# Interface mutations in a minibinder against a Pseudomonas HEAT repeat protein

A leucine lay at the heart of the site on the target, a HEAT repeat-containing protein from Pseudomonas. The second and third helices of an 83-residue minibinder converged on it.

Target sequence: MSREDLDNFRALDDSRKIEFLAHVDEFLELDFATFLAWLACDPEQDDLLRIEAIKVIGLYKGNYDGHLIQQKILSLALEQDEDDEIRVYAFNAVSHLEVSNAEIDASAQTVLSDEYILIKAAAFSLIAQHKHLLVAQAALRAIQGDEEFGKAARRELGTLS

Starting binder sequence: MESFKEIVEKILKGIKASPKVRDLLLKLAKEADSLVAKLKPVENSGSSSDESDRLAERLNPQISPLAPQLIIVAEIIRDRNNR

The two are predicted to dock like this:
């Protein structure tokens, strides 16, 4: 999608932006993906629009390094003052992307916290989807003694292949 | 195959979840069922297509984490209710 496409998107009202994002099915240019990450993280934007932006970023593939976009969405997922639903969508969006050791560690701290159960479950699912990584295996071992998630962690460690 | 909505409804009948947990789980299940419905006609169309591959890549991140999340949340809530 070109710079002109981004300019046209920015001029749409919220309803039309939501409809446009629901139909994205091609690779994003860096400028567009960067704008969607900003939109997802802006608390002044409509929550439904922010969620659609998060979903599109979760599908994101491009011919450039998306690391800063991934960091921005994970920061949103880890933000304790953010809406719980948005945090769950943000964790799900990042879960299929490449994640750093630090991001796995931060997700493990979320699992071991006293936060909302669906946020902790989303953070756990992110770790489990990366269980081929040594850092994720270490995180699962750290979780296996937890009263809430210990059974799930032992199950994931038992299915490494 | 049983739908995500059916799985969530069975889980919610067997446990006492807060309205907030119940509402978000049902919303996520509804979205996952909609995404799966979009995939089935494309997968059944026969020969490989770029449209099928792009759709699958678009939808997998929102489907793949849901089933593990549902199982784990159900186990935790059942353990709380049995204590």
């Amino acid at each position: 999608m070109s710079r002109e496409d981004l300019d046209n998107f920015r001029a749409l009202d919220d309803s039309r932006k939501i409809e446009f994002l629901a139909h994205v099915d091609e690779f994003l240019e860096l400028d567009f993906a960067t704008f969607l990450a900003w939109l997802a993280c802006d608390p002044e934007q409509d929550d439904l629009l922010r969620i659609e932006a998060i979903k599109v970023i979760g599908l994101y593939k491009g011919n450039y390094d998306g690391h800063l976009i991934q960091q921005k969405i994970l920061s949103l997922a880890l933000e304790q003052d953010e809406d719980d639903e948005i945090r769950v969508y943000a964790f799900n969006a990042v879960s299929h992307l490449e994640v750093s050791n630090a991001e796995i560690d931060a997700s493990a701290q979320t699992v071991l916290s006293d936060e909302y159960i669906l946020i902790k479950a989303a953070a756990f699912s992110l770790i489990a989807q990366h269980k081929h990584l040594l850092v994720a295996q270490a995180a699962l071992r750290a979780i296996q003694g937890d009263e809430e998630f210990g059974k799930a962690a032992r199950r994931e460690l038992g299915t490494l292949s | 195959m049983e739908s995500f909505k059916e799985i969530v409804e069975k889980i919610l009948k067997g446990i006492k979840a807060s309205p907030k947990v119940r509402d978000l789980l049902l919303k996520l299940a509804k979205e996952a069922d909609s995404l799966v419905a979009k995939l089935k006609p494309v997968e059944n169309s026969g020969s490989s297509s770029d449209e099928s591959d792009r759709l699958a890549e678009r939808l997998n991140p929102q489907i793949s984490p849901l089933a593990p999340q549902l199982i784990i949340v159900a186990e935790i809530i059942r353990d709380r209710n049995n204590r």

All structures and binding effects were predicted by computation, and none was measured. Each design was compared with the parent sequence, the best up to that point, and its mutations were carried forward only if it improved on that parent.

## 1. Val21 to Thr

The predicted affinity of the Val21 to Thr variant came out far ahead of the starting sequence. On helix 2, valine had packed against target Tyr116 and Leu118. The similarly sized threonine kept the leucine contact and hydrogen-bonded to Tyr116, which probably explained the gain. The mutation was retained.

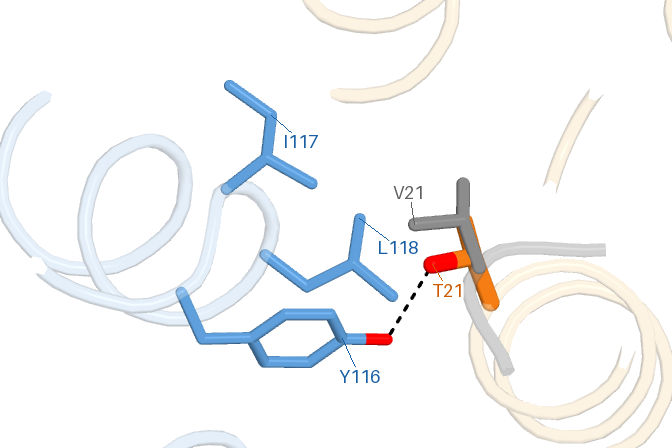
Val21 to Thr, with the old side chain in gray, the new in orange, and target Tyr116, Ile117 and Leu118 in blue. Each close-up shows one of several predicted models, with close polar atoms joined by dashes; the discussion ignores those that don't recur across predictions.

## 2. Pro61 to Lys and Pro65 to Asn

For predicted binding, Pro61 to Lys with Pro65 to Asn was highly beneficial. On helix 3, position 61, previously without a stable partner, made backbone hydrogen bonds with target His96 and Gln129. Position 65 exchanged packing against target Asn92 for packing against His96 and hydrogen bonds to Ser125. Binder Arg54 also gained bonds to the target backbone, although helix 2 lost some packing.

Proline lacks an amide hydrogen and distorts helices, so its removal may have seated helix 3 better. Neither mutation could be credited alone, and both joined the parent sequence.

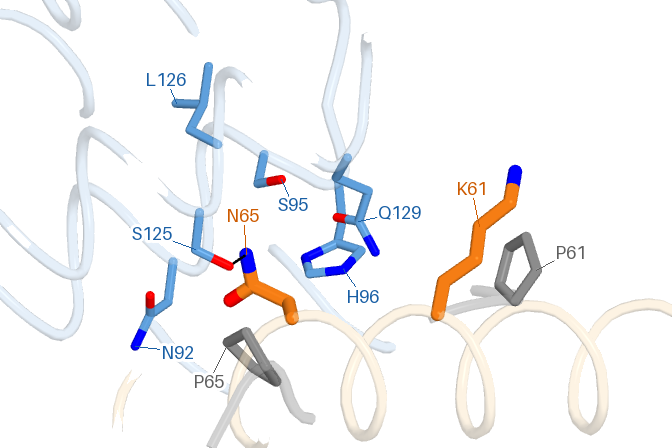
Pro61 to Lys and Pro65 to Asn, with target Asn92, His96, Ser125 and Gln129.

## 3. Glu31 to Asp

Glu31 to Asp left predicted binding about equally strong. The shorter acid on helix 2 preserved the salt bridge to target Lys55, trading packing there for packing and a hydrogen bond with Tyr89. The parent sequence kept glutamate.

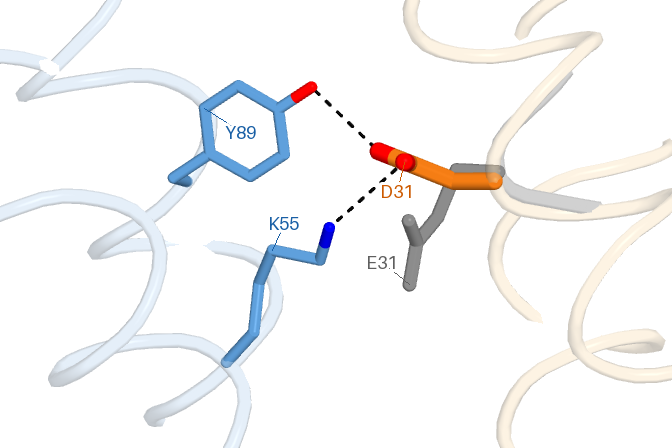
Glu31 to Asp, with target Lys55 and Tyr89.

## 4. Arg58 to Asn and Gln62 to Ala

Arg58 to Asn with Gln62 to Ala gave essentially no change in computed binding. The original helix 3 residues had engaged target Phe27, Gly58, Leu59 and His96. Afterwards, Asn58 bonded only to the Leu59 backbone and Ala62 merely grazed His96, suggesting that the lost contacts contributed little net energy.

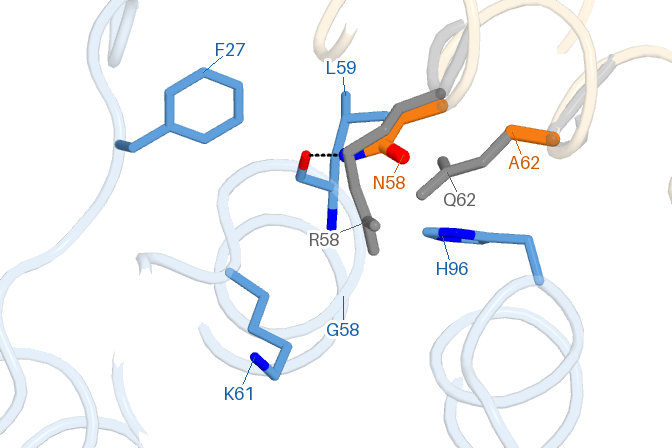
Arg58 to Asn and Gln62 to Ala, with target Phe27, Gly58, Leu59 and His96.

## 5. Glu31 to Asp and Lys38 to Arg

With Glu31 to Asp and Lys38 to Arg, modelled affinity came out about even with the parent sequence. Aspartate again engaged target Lys55 and Tyr89. Further along helix 2, arginine hydrogen-bonded to target Tyr60, which lysine had only brushed, but the bond brought no evident advantage.

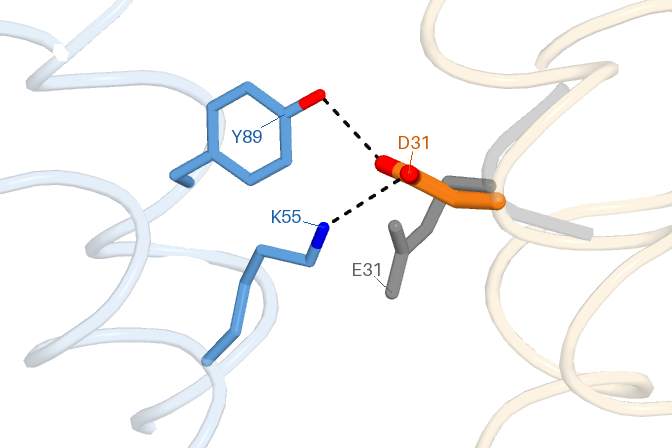
Glu31 to Asp in the double mutant, with target Lys55 and Tyr89.

## 6. Glu51 to Lys and Val73 to Ala

For predicted binding, Glu51 to Lys with Val73 to Ala was neutral. Lys51 reached the backbone of target Asp25, whereas Ala73 gave up valine's packing against target Ile117 and Leu118. Binder Ile77 and Thr21 picked up contacts with those residues, perhaps compensating for the smaller side chain.

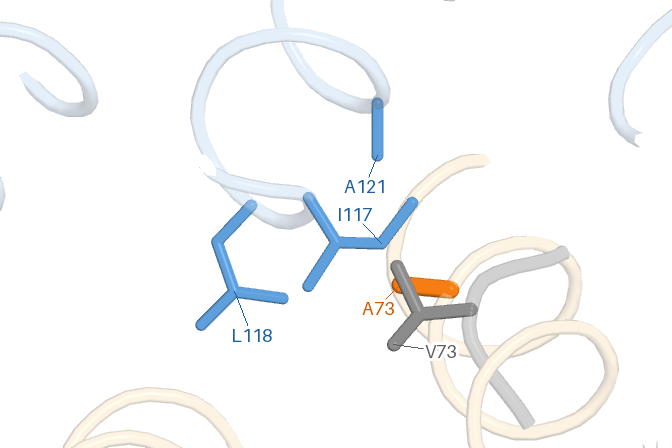
Val73 to Ala, with target Ile117, Leu118 and Ala121.

## 7. Glu51 to Lys

Glu51 to Lys alone left the design an equally good binder in the predictions. Lysine rested against target Phe27, which glutamate had scarcely reached, while binder Arg54 and Arg58 lost bonds to the target backbone. The sign of the charge at this helix 3 position seemed unimportant.

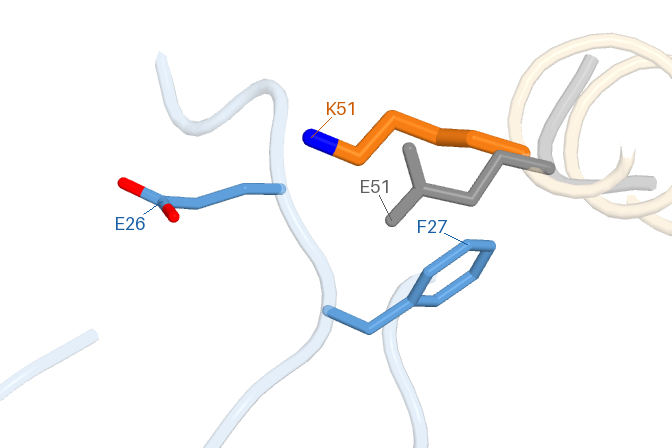
Glu51 to Lys, with target Glu26 and Phe27.

## 8. Gln69 to Asn

Gln69 to Asn gave a worse predicted binder. From helix 3, glutamine had hydrogen-bonded to target Asn92 and lain against Ala121, Ala122 and Ser125. Asparagine kept only the Ala121 contact. It carries the same amide on a chain one methylene shorter, so insufficient reach was the likely cause. New bonds from binder Gln62 to target Asn92 and His96 did not rescue the design, and glutamine stayed.

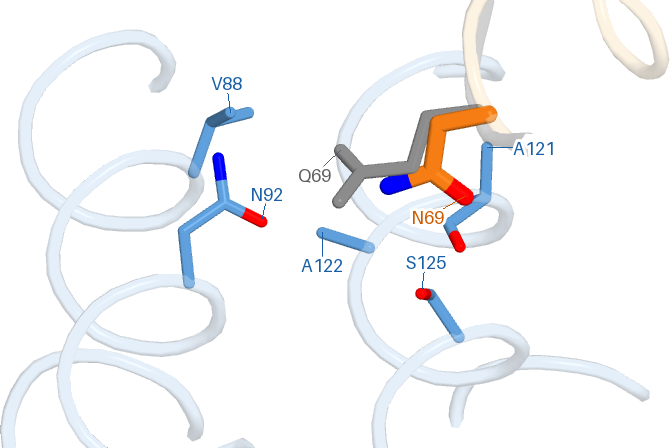
Gln69 to Asn, with target Asn92, Ala121, Ala122 and Ser125.

## 9. Glu51 to Asp and Leu66 to Met

With Glu51 to Asp and Leu66 to Met, computed affinity came out level with the parent sequence. Aspartate made closer contact with target Phe27, while methionine, like leucine, only skimmed target Asn92. Both positions appeared peripheral.

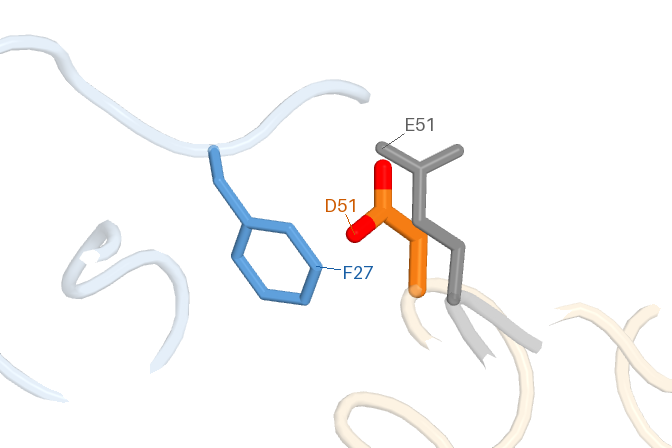
Glu51 to Asp, with target Phe27.

## 10. Pro19 to Lys and Arg54 to Glu

For modelled binding, Pro19 to Lys with Arg54 to Glu was neutral. Position 19, on helix 2, had no lasting target contact in either form. Glu54 still met target Phe27 but lost arginine's hydrogen bonds to the target loop of Lys61, Gly62 and Asn63. New packing by binder Lys61 and Asn65 may have offset this.

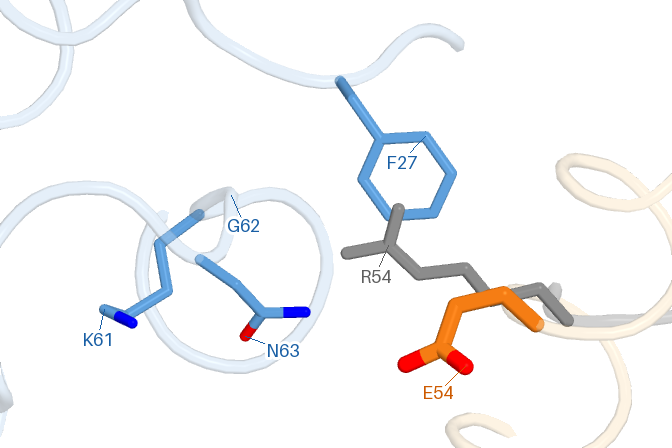
Arg54 to Glu, with target Phe27, Lys61, Gly62 and Asn63.

## 11. Arg78 to Ala and Arg83 to Gln

Arg78 to Ala with Arg83 to Gln left expected binding about as strong as before. Position 78 stayed out of the interface, and the terminal residue lost its salt bridge to target Glu147. Ion pairs at flexible chain ends often contribute little, which may have applied here.

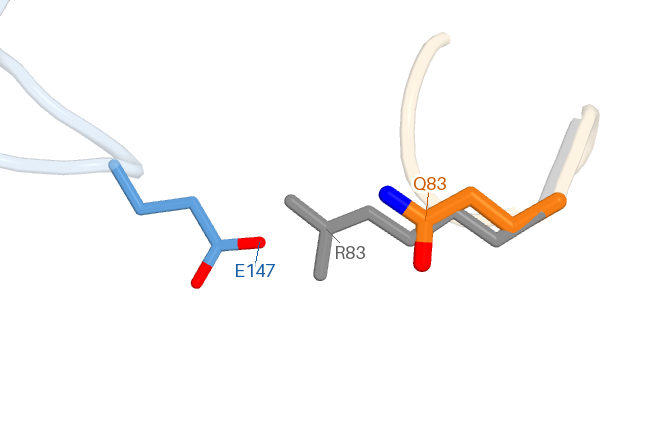
Arg83 to Gln, with target Glu147.

## 12. Ser64 to Ala

Ser64 to Ala produced no appreciable change in predicted binding. Serine had hydrogen-bonded to target Gln129 from helix 3. With alanine, a backbone bond linked the same positions, so the hydroxyl appeared dispensable.

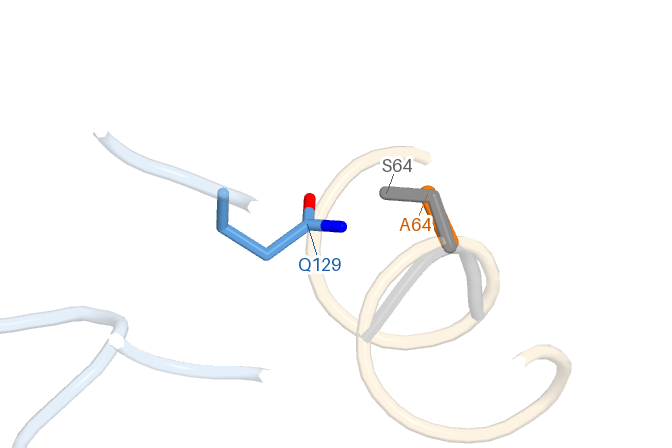
Ser64 to Ala, with target Gln129.

## 13. Ser64 to Arg

The modelled affinity of the Ser64 to Arg variant roughly matched that of the parent sequence. A backbone bond with target Gln129 again replaced the serine's bond, which could explain why such different side chains were tolerated.

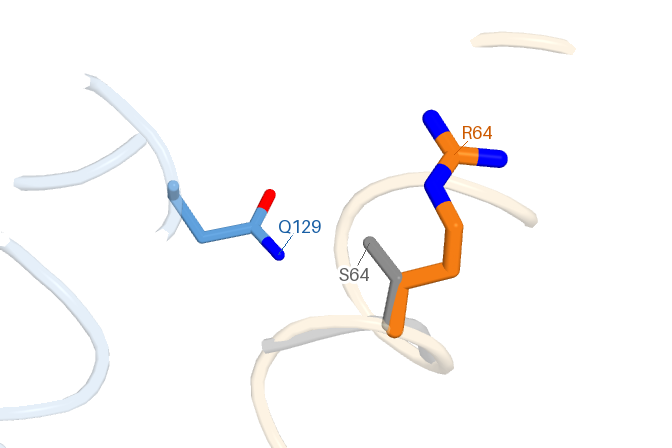
Ser64 to Arg, with target Gln129.

## 14. Arg80 to Lys

For computed binding, Arg80 to Lys was neutral. Near the end of helix 3, lysine maintained the salt bridge to target Glu148 and added packing against it. Either cation apparently served.

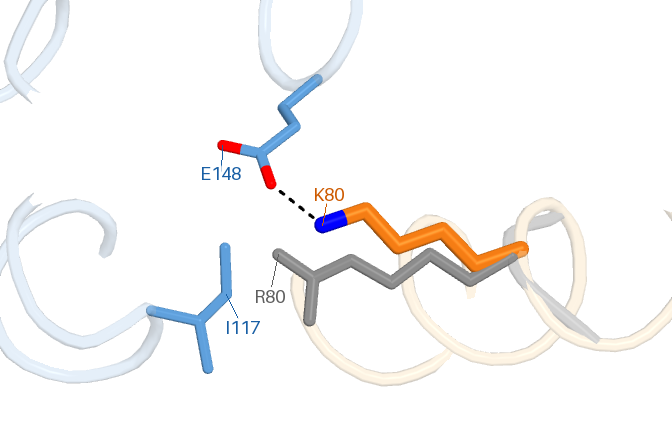
Arg80 to Lys, with target Ile117 and Glu148.

## 15. Pro68 to Asn

Pro68 to Asn left predicted affinity much as it was. Proline had no steady partner, and asparagine came only into glancing contact with target Phe124, Ser125, Ala128 and Glu156. Removing a proline from helix 3 was therefore not automatically useful.

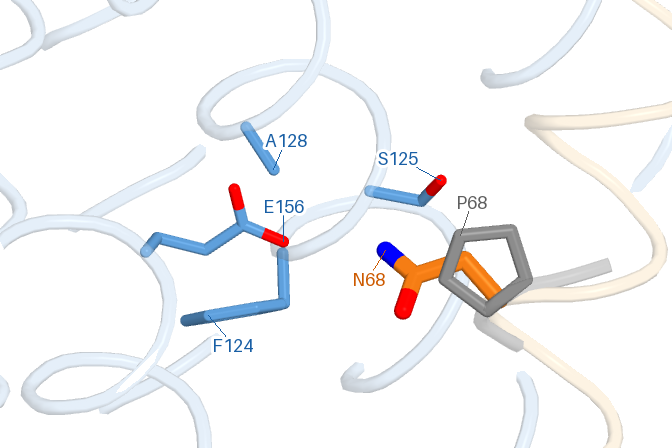
Pro68 to Asn, with target Phe124, Ser125, Ala128 and Glu156.

## 16. Arg58 to Gln and Asn65 to Leu

Arg58 to Gln with Asn65 to Leu brought no clear change in modelled binding. Gln58 still reached target Phe27, Leu59 and His96. Leu65 lost asparagine's side-chain bond to target Ser125 but kept the backbone bond, and lay against Asn92, Ser95, Ser125 and Gln129. Packing may have substituted for the polar interaction.

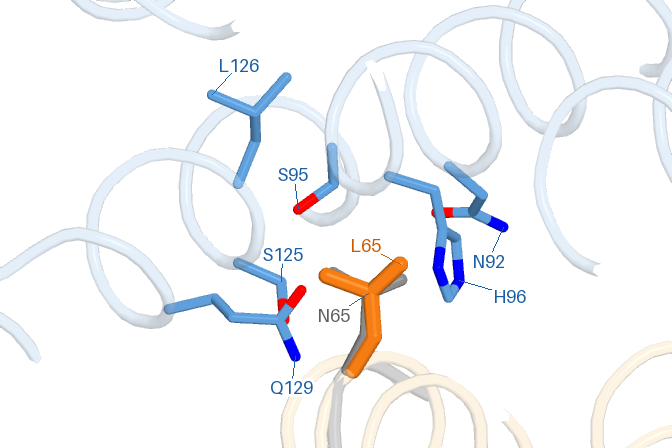
Asn65 to Leu, with target Asn92, Ser95, Ser125 and Gln129.

## 17. Asn65 to Glu

The predicted affinity of the Asn65 to Glu variant came out even with the parent sequence. Side-chain hydrogen bonding moved from target Ser125 to Ser95 and His96. The backbone bond with Ser125 persisted, suggesting that main-chain placement mattered more here than side-chain chemistry.

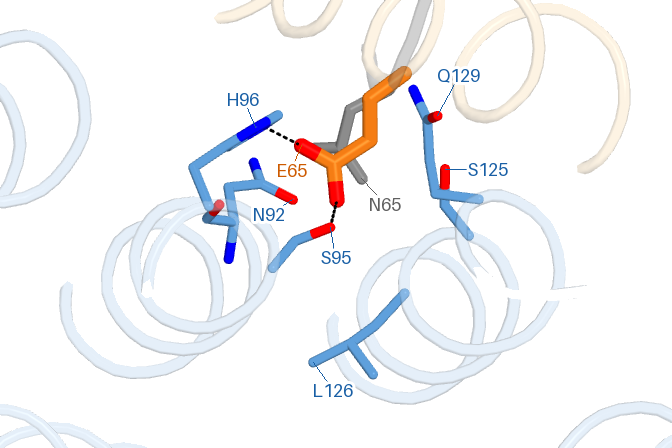
Asn65 to Glu, with target Ser95, His96, Ser125 and Gln129.

## 18. Lys38 to Met

For expected binding, Lys38 to Met was neutral. Like lysine, methionine only brushed target Leu59 and Tyr60, probably too lightly for its hydrophobicity to help.

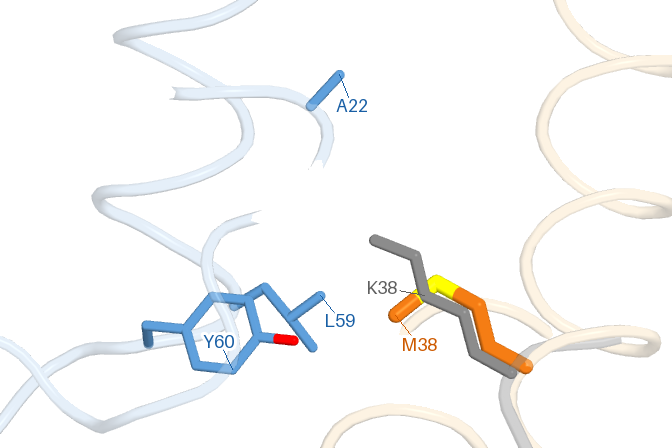
Lys38 to Met, with target Ala22, Leu59 and Tyr60.

## What the predictions favored

Design 2 was the best overall, combining Val21 to Thr, Pro61 to Lys and Pro65 to Asn. Its predicted binding was far better than at the start, and its interface was modelled with confidence.

Final binder sequence: MESFKEIVEKILKGIKASPKTRDLLLKLAKEADSLVAKLKPVENSGSSSDESDRLAERLNKQISNLAPQLIIVAEIIRDRNNR

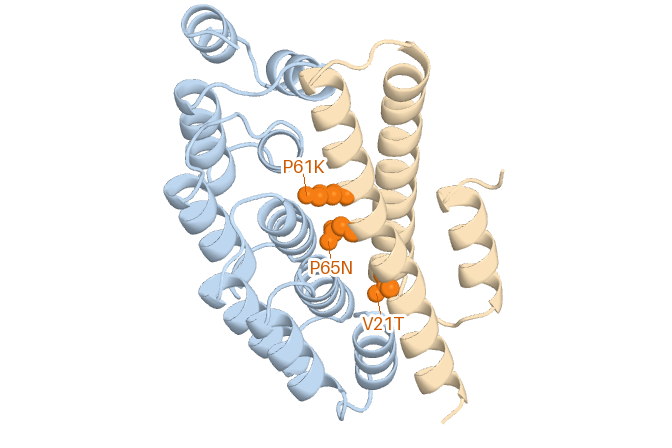
The final complex, with the target in pale blue, the binder in pale orange and the mutated side chains as orange spheres.

On helix 2, the predictions favored a small hydrogen-bonding residue, threonine, at position 21 opposite target Tyr116. Binder Leu24, Leu25 and Leu28 covered target Leu118, Val88 and Tyr89, flanked by salt bridges from binder Lys20 and Lys27 to target Asp84 and Glu85, although these positions were never varied. Either acid at position 31 suited target Lys55.

On helix 3, they favored replacing the prolines at 61 and 65, tested only as a pair, with position 65 then accepting polar, acidic or hydrophobic side chains. They also favored glutamine at 69, long enough to reach target Asn92. Binder Ile72 and Ile76, also unvaried, covered the patch around target Phe149, and either cation at 80 paired with target Glu148.

The predictions argued against shortening Gln69 or restoring Val21 or the proline pair, whereas extra polar contacts at the rim offered little.